This binder has to hold a surface with two characters. The target, a helix-turn-helix protein from Anaerovibrio, belongs to a family best known for binding DNA. At this site its helices offer greasy and aromatic side chains such as L7, Y66 and Y68, with acids E10 and E71 among them. Between helices runs a loop, H63, L64 and E65, whose exposed backbone wants hydrogen-bond partners. A good binder must therefore cover greasy patches, answer the acids and pair with the loop, all at once.

Target sequence: MSVFSSLIKECRLNQKLSIRSAATLIGISYTYLNNLEKGLDKSTGTINKPTPETLKLISSAYHLEYSYLLELWGYLAKSDLEVSPKVQELLTTCKGFTDKDIDLVIEFAKYLLWKNSKET

The binder is a nanobody, which makes most of its contacts through three loops, CDR1, CDR2 and CDR3. Residue numbers simply count along each chain.

Starting binder sequence: QVQLVESGGGLVQAGGSLRLSCAASGRTIRGFKVGWFRQAQGKEREFVATINWSGRRIYYTNSVKGRFTISRDDATNTVYLQMNSLKPEDTAIYYCAAGGGLYFSLYYKEEEYNYWGQGTQVTVSS

Predicted complex (target, then binder):
Amino acid sequence: MSVFSSLIKECRLNQKLSIRSAATLIGISYTYLNNLEKGLDKSTGTINKPTPETLKLISSAYHLEYSYLLELWGYLAKSDLEVSPKVQELLTTCKGFTDKDIDLVIEFAKYLLWKNSKET
Amino acid sequence: QVQLVESGGGLVQAGGSLRLSCAASGRTIRGFKVGWFRQAQGKEREFVATINWSGRRIYYTNSVKGRFTISRDDATNTVYLQMNSLKPEDTAIYYCAAGGGLYFSLYYKEEEYNYWGQGTQVTVSS
């Protein structure tokens, strides 16, 4: 049984869920979750590895870091998935900014937070 | 159900040290980020430190950088906060919290932590 299969079974049992209830919570089919828990090792190649989207659903349902699930399946080429793609673009854009420049960015972000709270 | 139990709090003189422990049960902490938050009397609870699932991303609030060290031991299902050079301003109830998430960048937000301990009191006398 793989580390992933053992992990998701442990998470399901910890939440006291049947496979059917857990599949509903995650948003995947019962058959698919059952196959994932049966522990087909990705090293054997006998089951399709879950997509990144499936791993997002499992991350949310079981309160696991998404990057951990990606690492278990070899999707993670870099730790850049610690932030959203747009936040990563912001960090790259701000590379080399002085603290003074960063203060200005922070002030604009605070303005946007204030503005968005008034419009909703 | 995941339970987090903090220990190691107490009374210490300024300049002293304490090591807080957060023992988890019910699930392994593998796959969680784990954070420490604190709440001083009459104040809102604030972020102190966090460590991601791999231990490669560690962040501290500015007031504790260089004095506090967070670490994790997944084999014993425990996270630690080593607090050195303690100041009266560090006096608070310290909470351990564990959670997942799509992006680690939200590590400072309480809503990113799904499981919380009961807290342990740290009192630093001058």
């Amino acid at each position: 049984m793989s580390v992933f299969s053992s992990l998701i079974k442990e998470c399901r049992l910890n939440q006291k869920l049947s496979i059917r209830s857990a599949a509903t919570l995650i948003g995947i089919s019962y058959t698919y979750l059952n196959n994932l828990e049966k522990g087909l090792d990705k090293s054997t190649g006998t089951i399709n590895k879950p997509t990144p989207e499936t791993l997002k659903l499992i991350s949310s349902a079981y309160h696991l870091e998404y990057s951990y699930l990606l690492e278990l399946w070899g999707y993670l080429a870099k730790s850049d998935l610690e932030v959203s793609p747009k936040v990563q673009e912001l960090l790259t854009t701000c590379k080399g900014f002085t603290d003074k420049d960063i203060d200005l960015v922070i002030e604009f972000a605070k303005y946007l937070l204030w503005k968005n709270s008034k419009e909703t | 159900q995941v339970q987090l139990v903090e220990s190691g709090g107490g009374l210490v003189q300024a300049g002293g040290s304490l090591r807080l422990s957060c023992a988890a049960s019910g699930r392994t902490i593998r796959g969680f980020k784990v954070g420490w938050f604190r709440q001083a009397q009459g104040k809102e609870r604030e972020f102190v430190a966090t460590i991601n699932w791999s231990g490669r991303r560690i962040y501290y609030t500015n007031s504790v950088k260089g004095r506090f060290t967070i670490s994790r031991d997944d084999a014993t299902n425990t996270v630690y906060l080593q607090m050195n050079s303690l100041k009266p301003e560090d006096t608070a109830i310290y909470y351990c919290a564990a959670g997942g998430g799509l992006y680690f960048s939200l590590y400072y937000k309480e809503e990113e932590y799904n499981y919380w301990g009961q807290g342990t009191q740290v009192t630093v006398s001058s």

At the outset, CDR1 and CDR3 paired with the target's loop, while W53 in CDR2 lay across E65, S67, Y68 and E71. Everything below, structures and outcomes alike, was computed by modelling the complex and judging its interface; nothing was measured.

## Round 1: positions 30 and 31

The substitutions were R to L at position 30 and G to A at position 31, neighbors in CDR1. Probably, the pair left the binder binding the target far less tightly than the starting design, so it was dropped. R30 had only grazed the target's Y68, whereas G31 paired backbone to backbone with E65. With both changed, the model gave no dependable placement, so the contacts cannot say which substitution did the harm.

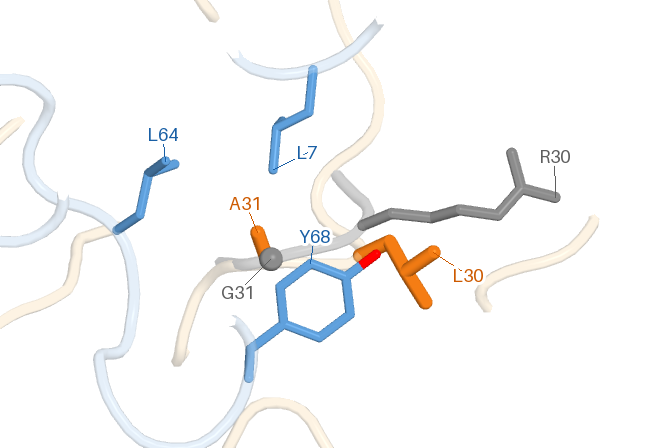
R to L at position 30 and G to A at position 31, with the old side chains in gray, the new ones in orange and the target's L7, L64 and Y68 in blue. Each close-up shows one of several predicted models, with close polar atoms joined by dashes; the description keeps to bonds found in a majority of the models.

## Round 2: position 56

The substitution was R to S at position 56, in CDR2. The variant should bind the target less tightly than the best design so far, still the starting one, and was not kept. Neither side chain held a lasting contact. The differences lay elsewhere: K33 gained a salt bridge with the target's E65, but the backbones of K33 and W53 lost their hydrogen bonds to that residue. Losing a positive charge near an acidic surface may have contributed.

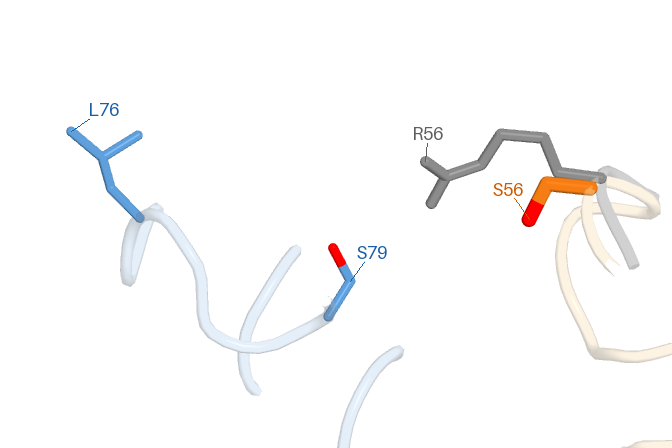
R to S at position 56, near the target's L76 and S79.

## Round 3: positions 31 and 103

The substitutions were G to L at position 31, in CDR1, and Y to S at position 103, in CDR3. One would expect this variant, compared with the best design so far, to bind the target much more weakly; it was set aside. G31 had paired with E65 through its backbone, and Y103 had rested on the target's V83, S84 and P85. The model found no trustworthy arrangement for the double variant. Leucine's bulk and the lost aromatic ring are both plausible causes, and this round cannot separate them.

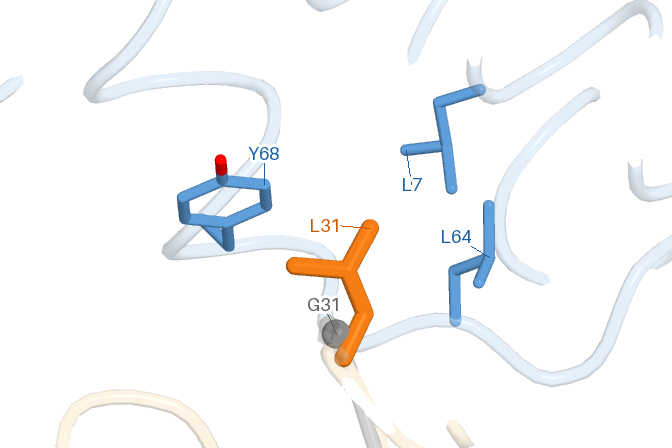
G to L at position 31, beside the target's L7, L64 and Y68.

## Round 4: position 101

The substitution was G to W at position 101, in CDR3. Probably, it left the binder binding the target far less tightly than the best design so far, and it was rejected. G101 had paired backbone to backbone with the target's L64 and Y66. No reliable pose emerged for the tryptophan variant, perhaps because so large a side chain does not fit where glycine had none.

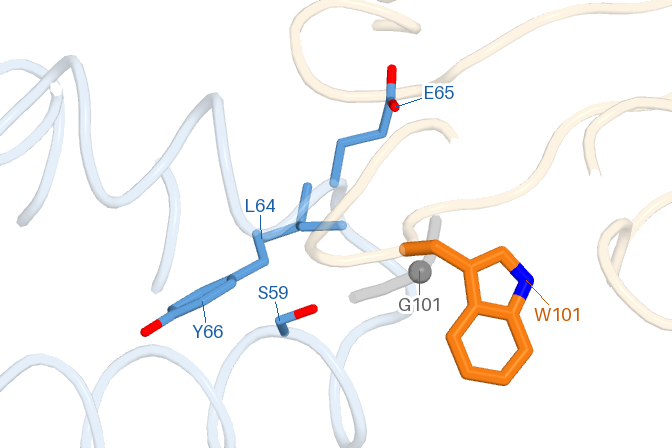
G to W at position 101, laid onto the earlier design's pose, with the target's S59, L64, E65 and Y66.

## Round 5: position 32

The substitution was F to T at position 32, in CDR1. The variant should bind the target more tightly than the best design so far, and it took over that role. F32 had stacked against the target's H63; T32 only brushed H63, L64 and E65. The gains came from its neighbors: R27 now lay against E10 and its side chain reached the backbone of H63, while the backbone of T28 bonded to E10. A smaller, polar residue may have let this stretch settle closer to the acid.

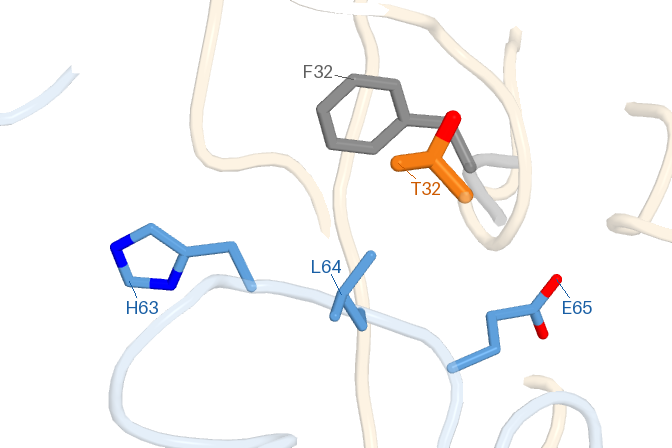
F to T at position 32, facing the target's H63, L64 and E65.

## Round 6: positions 32 and 101

The substitutions, made on the T32 design, were T to Q at position 32 and G to F at position 101. One would expect this variant, compared with the best design so far, to bind the target much more weakly, so T32 and G101 stayed. T32 had made only light contact, while G101 held its backbone pairing with L64 and Y66. The model lost any clear pose. The bulk of phenylalanine at 101 is a reasonable suspect, but the round does not isolate it.

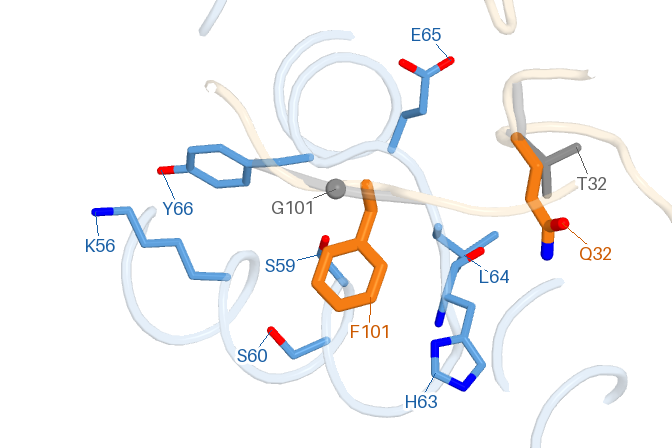
T to Q at position 32 and G to F at position 101, laid onto the earlier design's pose, with target residues including H63, L64 and Y66.

## Round 7: positions 27 and 57

The substitutions were R to E at position 27, in CDR1, and R to N at position 57, in CDR2. Probably, they left the binder binding the target far less tightly than the best design so far, and neither was kept. R27 had touched E10, C11 and N14 and bonded to the backbone of Y62 and H63; E27 kept only N14. Position 57 merely skimmed E82 before and after. The binder shifted, and T28 let go of E10. A negative charge placed near the target's E10 would be expected to repel it.

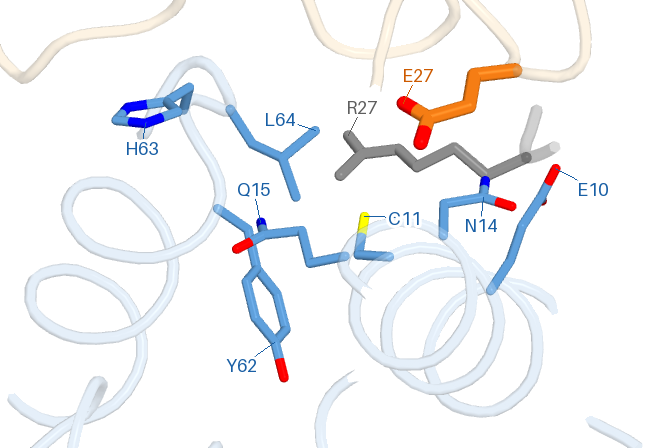
R to E at position 27, among the target's E10, C11, N14, Y62 and H63.

## Round 8: positions 56 and 106

The substitutions were R to N at position 56, in CDR2, and L to W at position 106, in CDR3. The variant should bind the target far less tightly than the best design so far, and it was discarded. Neither position held a steady contact in either version. K33 gained a salt bridge with E65, while W53 lost its backbone bond to E65 and G101 its pairing with L64. Those losses fit the direction of the result, but they hardly explain its size or which substitution mattered.

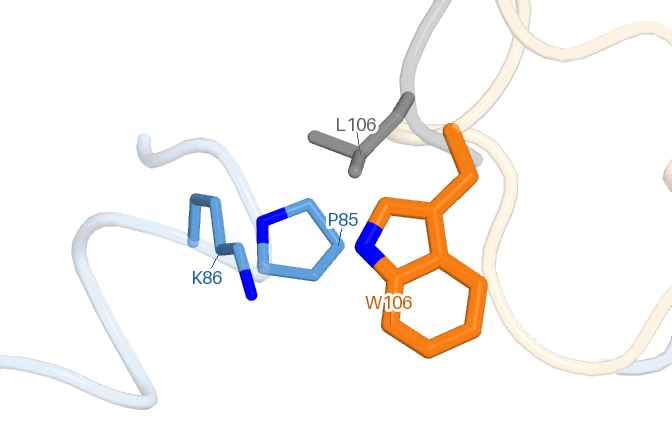
L to W at position 106, near the target's P85 and K86.

## Round 9: positions 27 and 30

The substitutions were R to K at position 27 and R to K at position 30, both in CDR1. One would expect this variant, compared with the best design so far, to bind the target more weakly, and it was not adopted. K27 kept a bond to the backbone of Y62 but lost R27's reach to H63 and its contact with E10, C11 and N14. K30 settled on Y68, which R30 had only grazed. T28 also lost its bond to E10. The visible losses cluster around position 27, though two changes were made together.

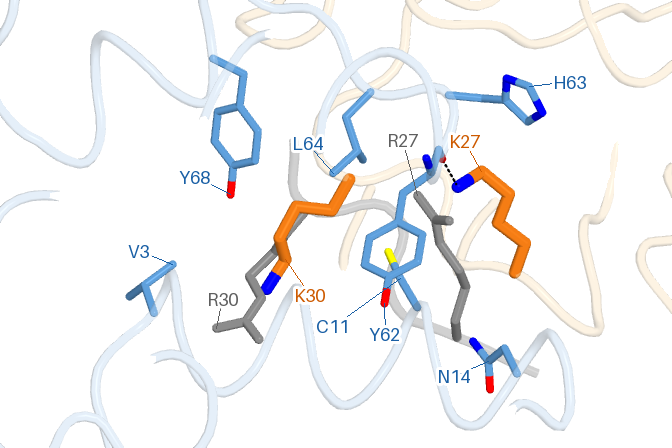
R to K at positions 27 and 30, with target residues including N14, Y62, H63 and Y68.

## Round 10: position 27

The substitution was R to K at position 27, this time alone. Probably, it left the binder binding the target less tightly than the best design so far, so R27 remained. The same contacts disappeared: those with E10, C11 and N14, the bond to the backbone of H63, and T28's bond to E10. Lysine keeps the positive charge but can form fewer hydrogen bonds than arginine, which may be why charge alone did not suffice.

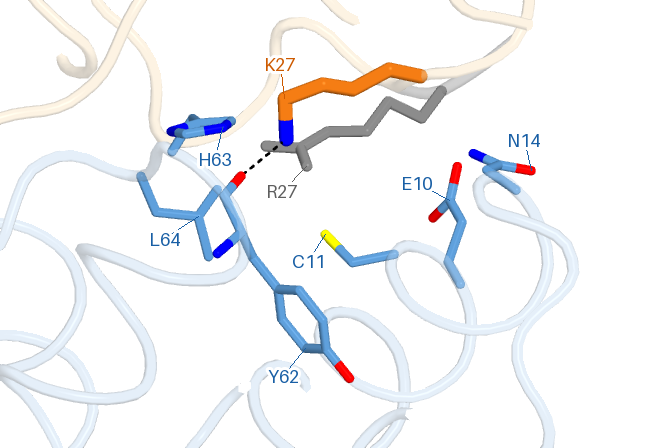
R to K at position 27, with the target's E10, C11, N14, Y62 and H63.

## Round 11: position 57

The substitution was R to Y at position 57, in CDR2. The variant should bind the target about as well as the best design so far, which was left unchanged. R57 had skimmed E82, and Y57 skimmed S79 and D80 instead. Y103 picked up contact with V83, S84 and P85, without a clear benefit. A side chain so lightly engaged probably has little to lose.

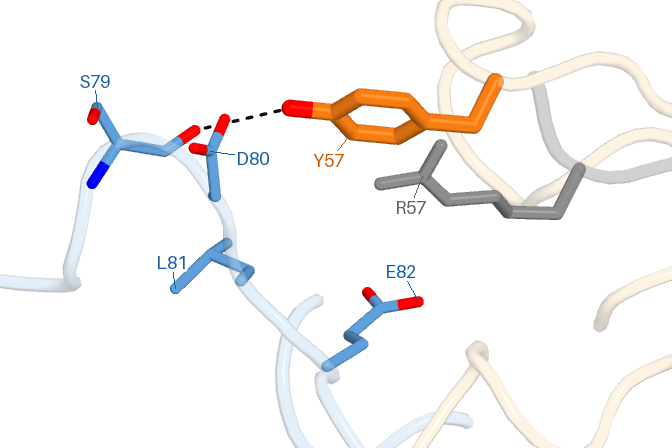
R to Y at position 57, near the target's S79, D80, L81 and E82.

## Round 12: position 30

The substitution was R to V at position 30, in CDR1. One would expect this variant, compared with the best design so far, to bind the target just as tightly; R30 was retained. The arginine had lightly touched L7, L64 and Y68, while V30 rested on Y68. Trading charge for a small greasy contact seems to have roughly balanced out.

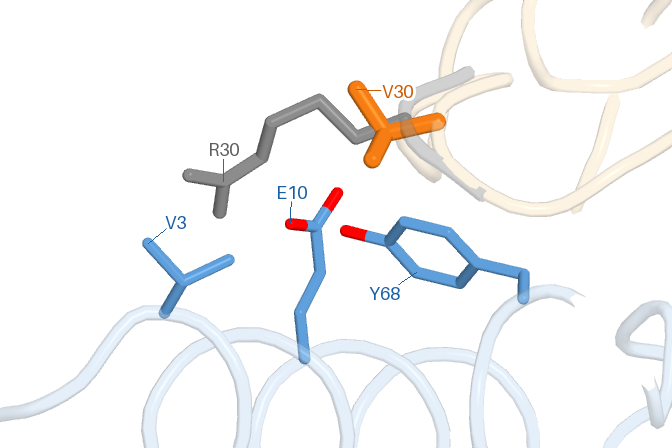
R to V at position 30, with the target's V3, E10 and Y68.

## Round 13: position 114

The substitution was N to L at position 114, in CDR3. Probably, it left the binder binding the target far less tightly than the best design so far, and N114 was restored. N114 had both touched H63 and hydrogen-bonded to it. L114 kept the touch but not the bond, and neighboring Y115 lost its own contact with H63. Leucine cannot hydrogen-bond through its side chain, a likely part of the cost.

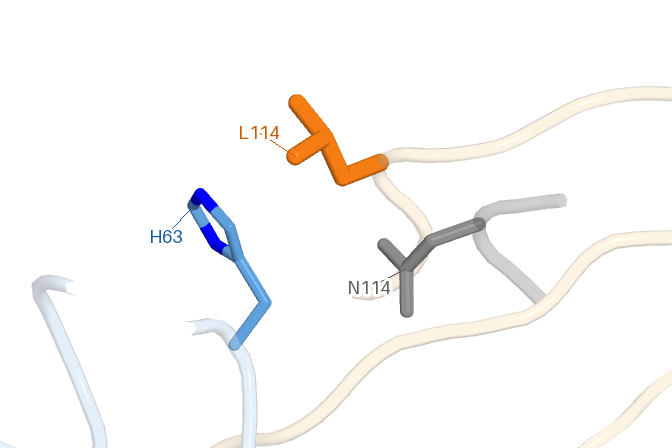
N to L at position 114, against the target's H63.

## Round 14: positions 32 and 102

The substitutions were T to Y at position 32, in CDR1, and L to T at position 102, in CDR3. The variant should bind the target far less tightly than the best design so far, and it was passed over. Y32 gained contact with L64, while T102 kept Y66 but gave up K56. The binder moved: R27 lost its bonds to the backbone of Y62 and H63, and F104 found new contacts at L91 and T92. Those did not make up for the losses, and the two substitutions cannot be told apart.

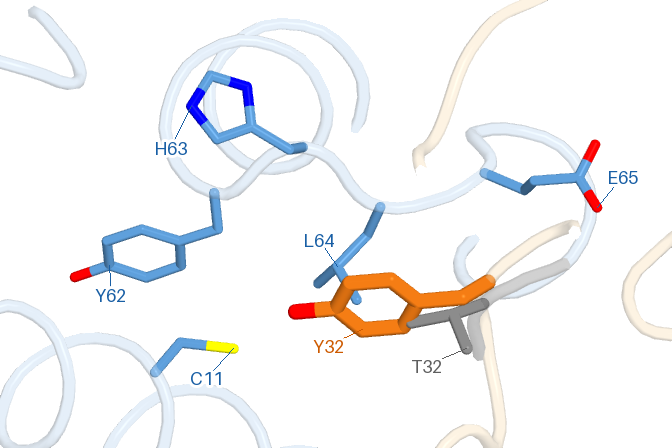
T to Y at position 32, with the target's C11, Y62, H63, L64 and E65.

## Round 15: positions 31 and 115

The substitutions were G to L at position 31, in CDR1, and Y to R at position 115, in CDR3. One would expect this variant, compared with the best design so far, to bind the target much more weakly, and it was turned down. G31 had paired with E65, and Y115 had rested on H63. No firm pose was found. Leucine's bulk may again have been a problem, but losing the tyrosine ring could be too.

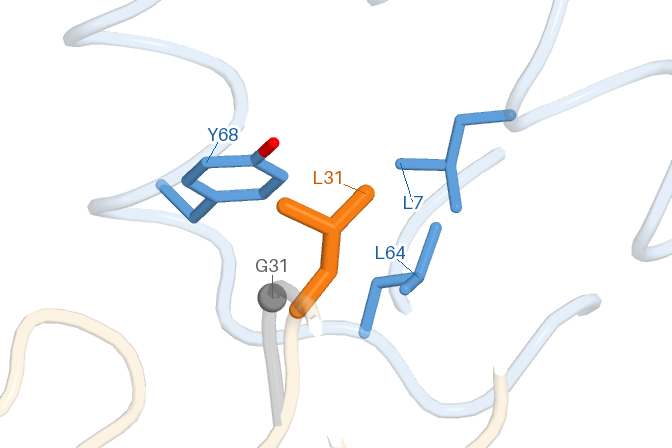
G to L at position 31, laid onto the earlier design's pose, with the target's L7, L64 and Y68.

## Round 16: positions 31 and 32

The substitutions were G to A at position 31 and T to Q at position 32, side by side in CDR1. Probably, they left the binder binding the target more tightly than the best design so far, and both were carried forward. A31 kept the backbone pairing with E65 and added contact with L7, L64 and Y68. Q32 lay on L64, and its side chain bonded to the backbone of H63. The binder shifted, giving R27 a salt bridge with E10 while G26 lost its bond to N14. A small greasy group beside greasy residues, and a polar one beside exposed backbone, both make chemical sense, but the credit is shared.

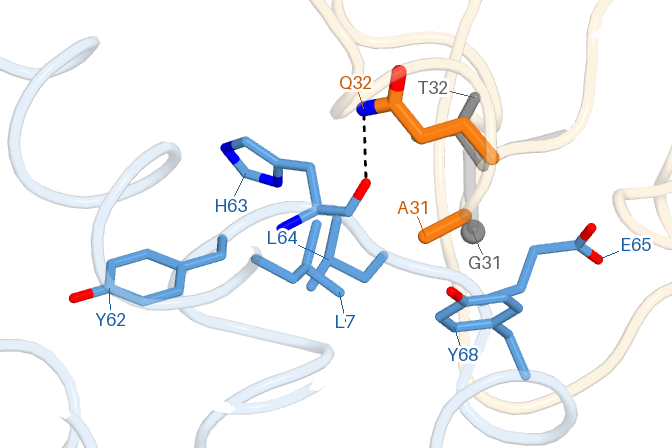
G to A at position 31 and T to Q at position 32, with target residues including L7, H63, L64, E65 and Y68.

## Round 17: position 53

The substitution was W to L at position 53, in CDR2. The variant should bind the target far less tightly than the best design so far, and W53 stayed. The tryptophan had covered E65, S67, Y68 and E71, with a side-chain bond to S67 and a backbone bond to E65. The leucine variant gave no convincing pose. Leucine is smaller and has neither an aromatic ring nor a hydrogen-bonding group, so it could not replace that contact.

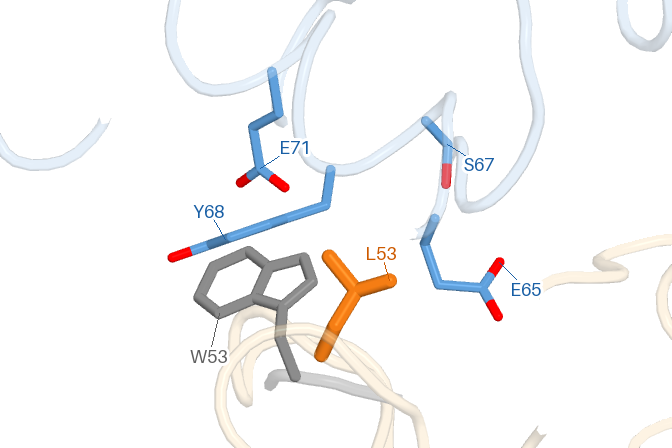
W to L at position 53, with the target's E65, S67, Y68 and E71.

## The best design overall

The best design was the one from round 16, carrying A31 and Q32 where the starting binder had G31 and F32. It is predicted to bind more tightly than the start.

Final binder sequence: QVQLVESGGGLVQAGGSLRLSCAASGRTIRAQKVGWFRQAQGKEREFVATINWSGRRIYYTNSVKGRFTISRDDATNTVYLQMNSLKPEDTAIYYCAAGGGLYFSLYYKEEEYNYWGQGTQVTVSS

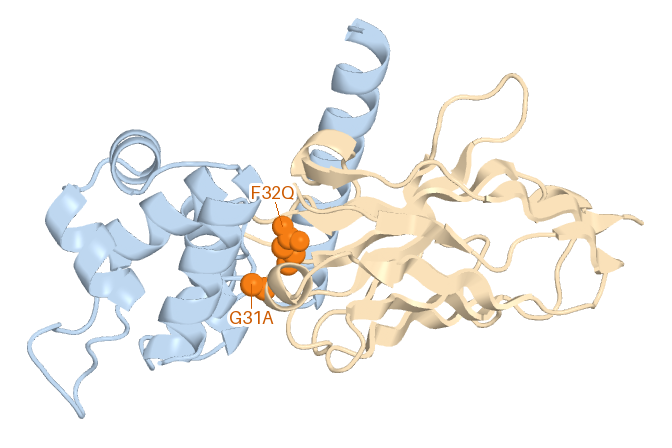
The whole complex, with the target in pale blue, the binder in pale orange, and A31 and Q32 as orange spheres.

## What this target wants from a binder

The predictions favor a CDR1 that answers both the acid and the loop. Position 27 wants arginine: lysine alone was predicted to be weaker, and glutamate fared badly alongside a second change. Position 31 wants something very small. Alanine did well beside Q32 but failed beside L30, and leucine failed both times, always with a partner substitution. Position 32 favors a modest polar residue over phenylalanine; threonine showed this alone, glutamine only together with A31.

In CDR2, W53 appears essential as a broad aromatic that can also hydrogen-bond. R56 is worth keeping, since serine alone was predicted to be weaker. Positions 30 and 57 look more forgiving, as valine and tyrosine there changed little.

In CDR3, the predictions favor glycine at 101, where the backbone pairs with the loop, and asparagine at 114, which bonds to H63. L102 and Y115 probably help, but they were only changed in company. Above all, avoid bulk where backbones pair, negative charge near E10, and purely greasy replacements for side chains that hydrogen-bond.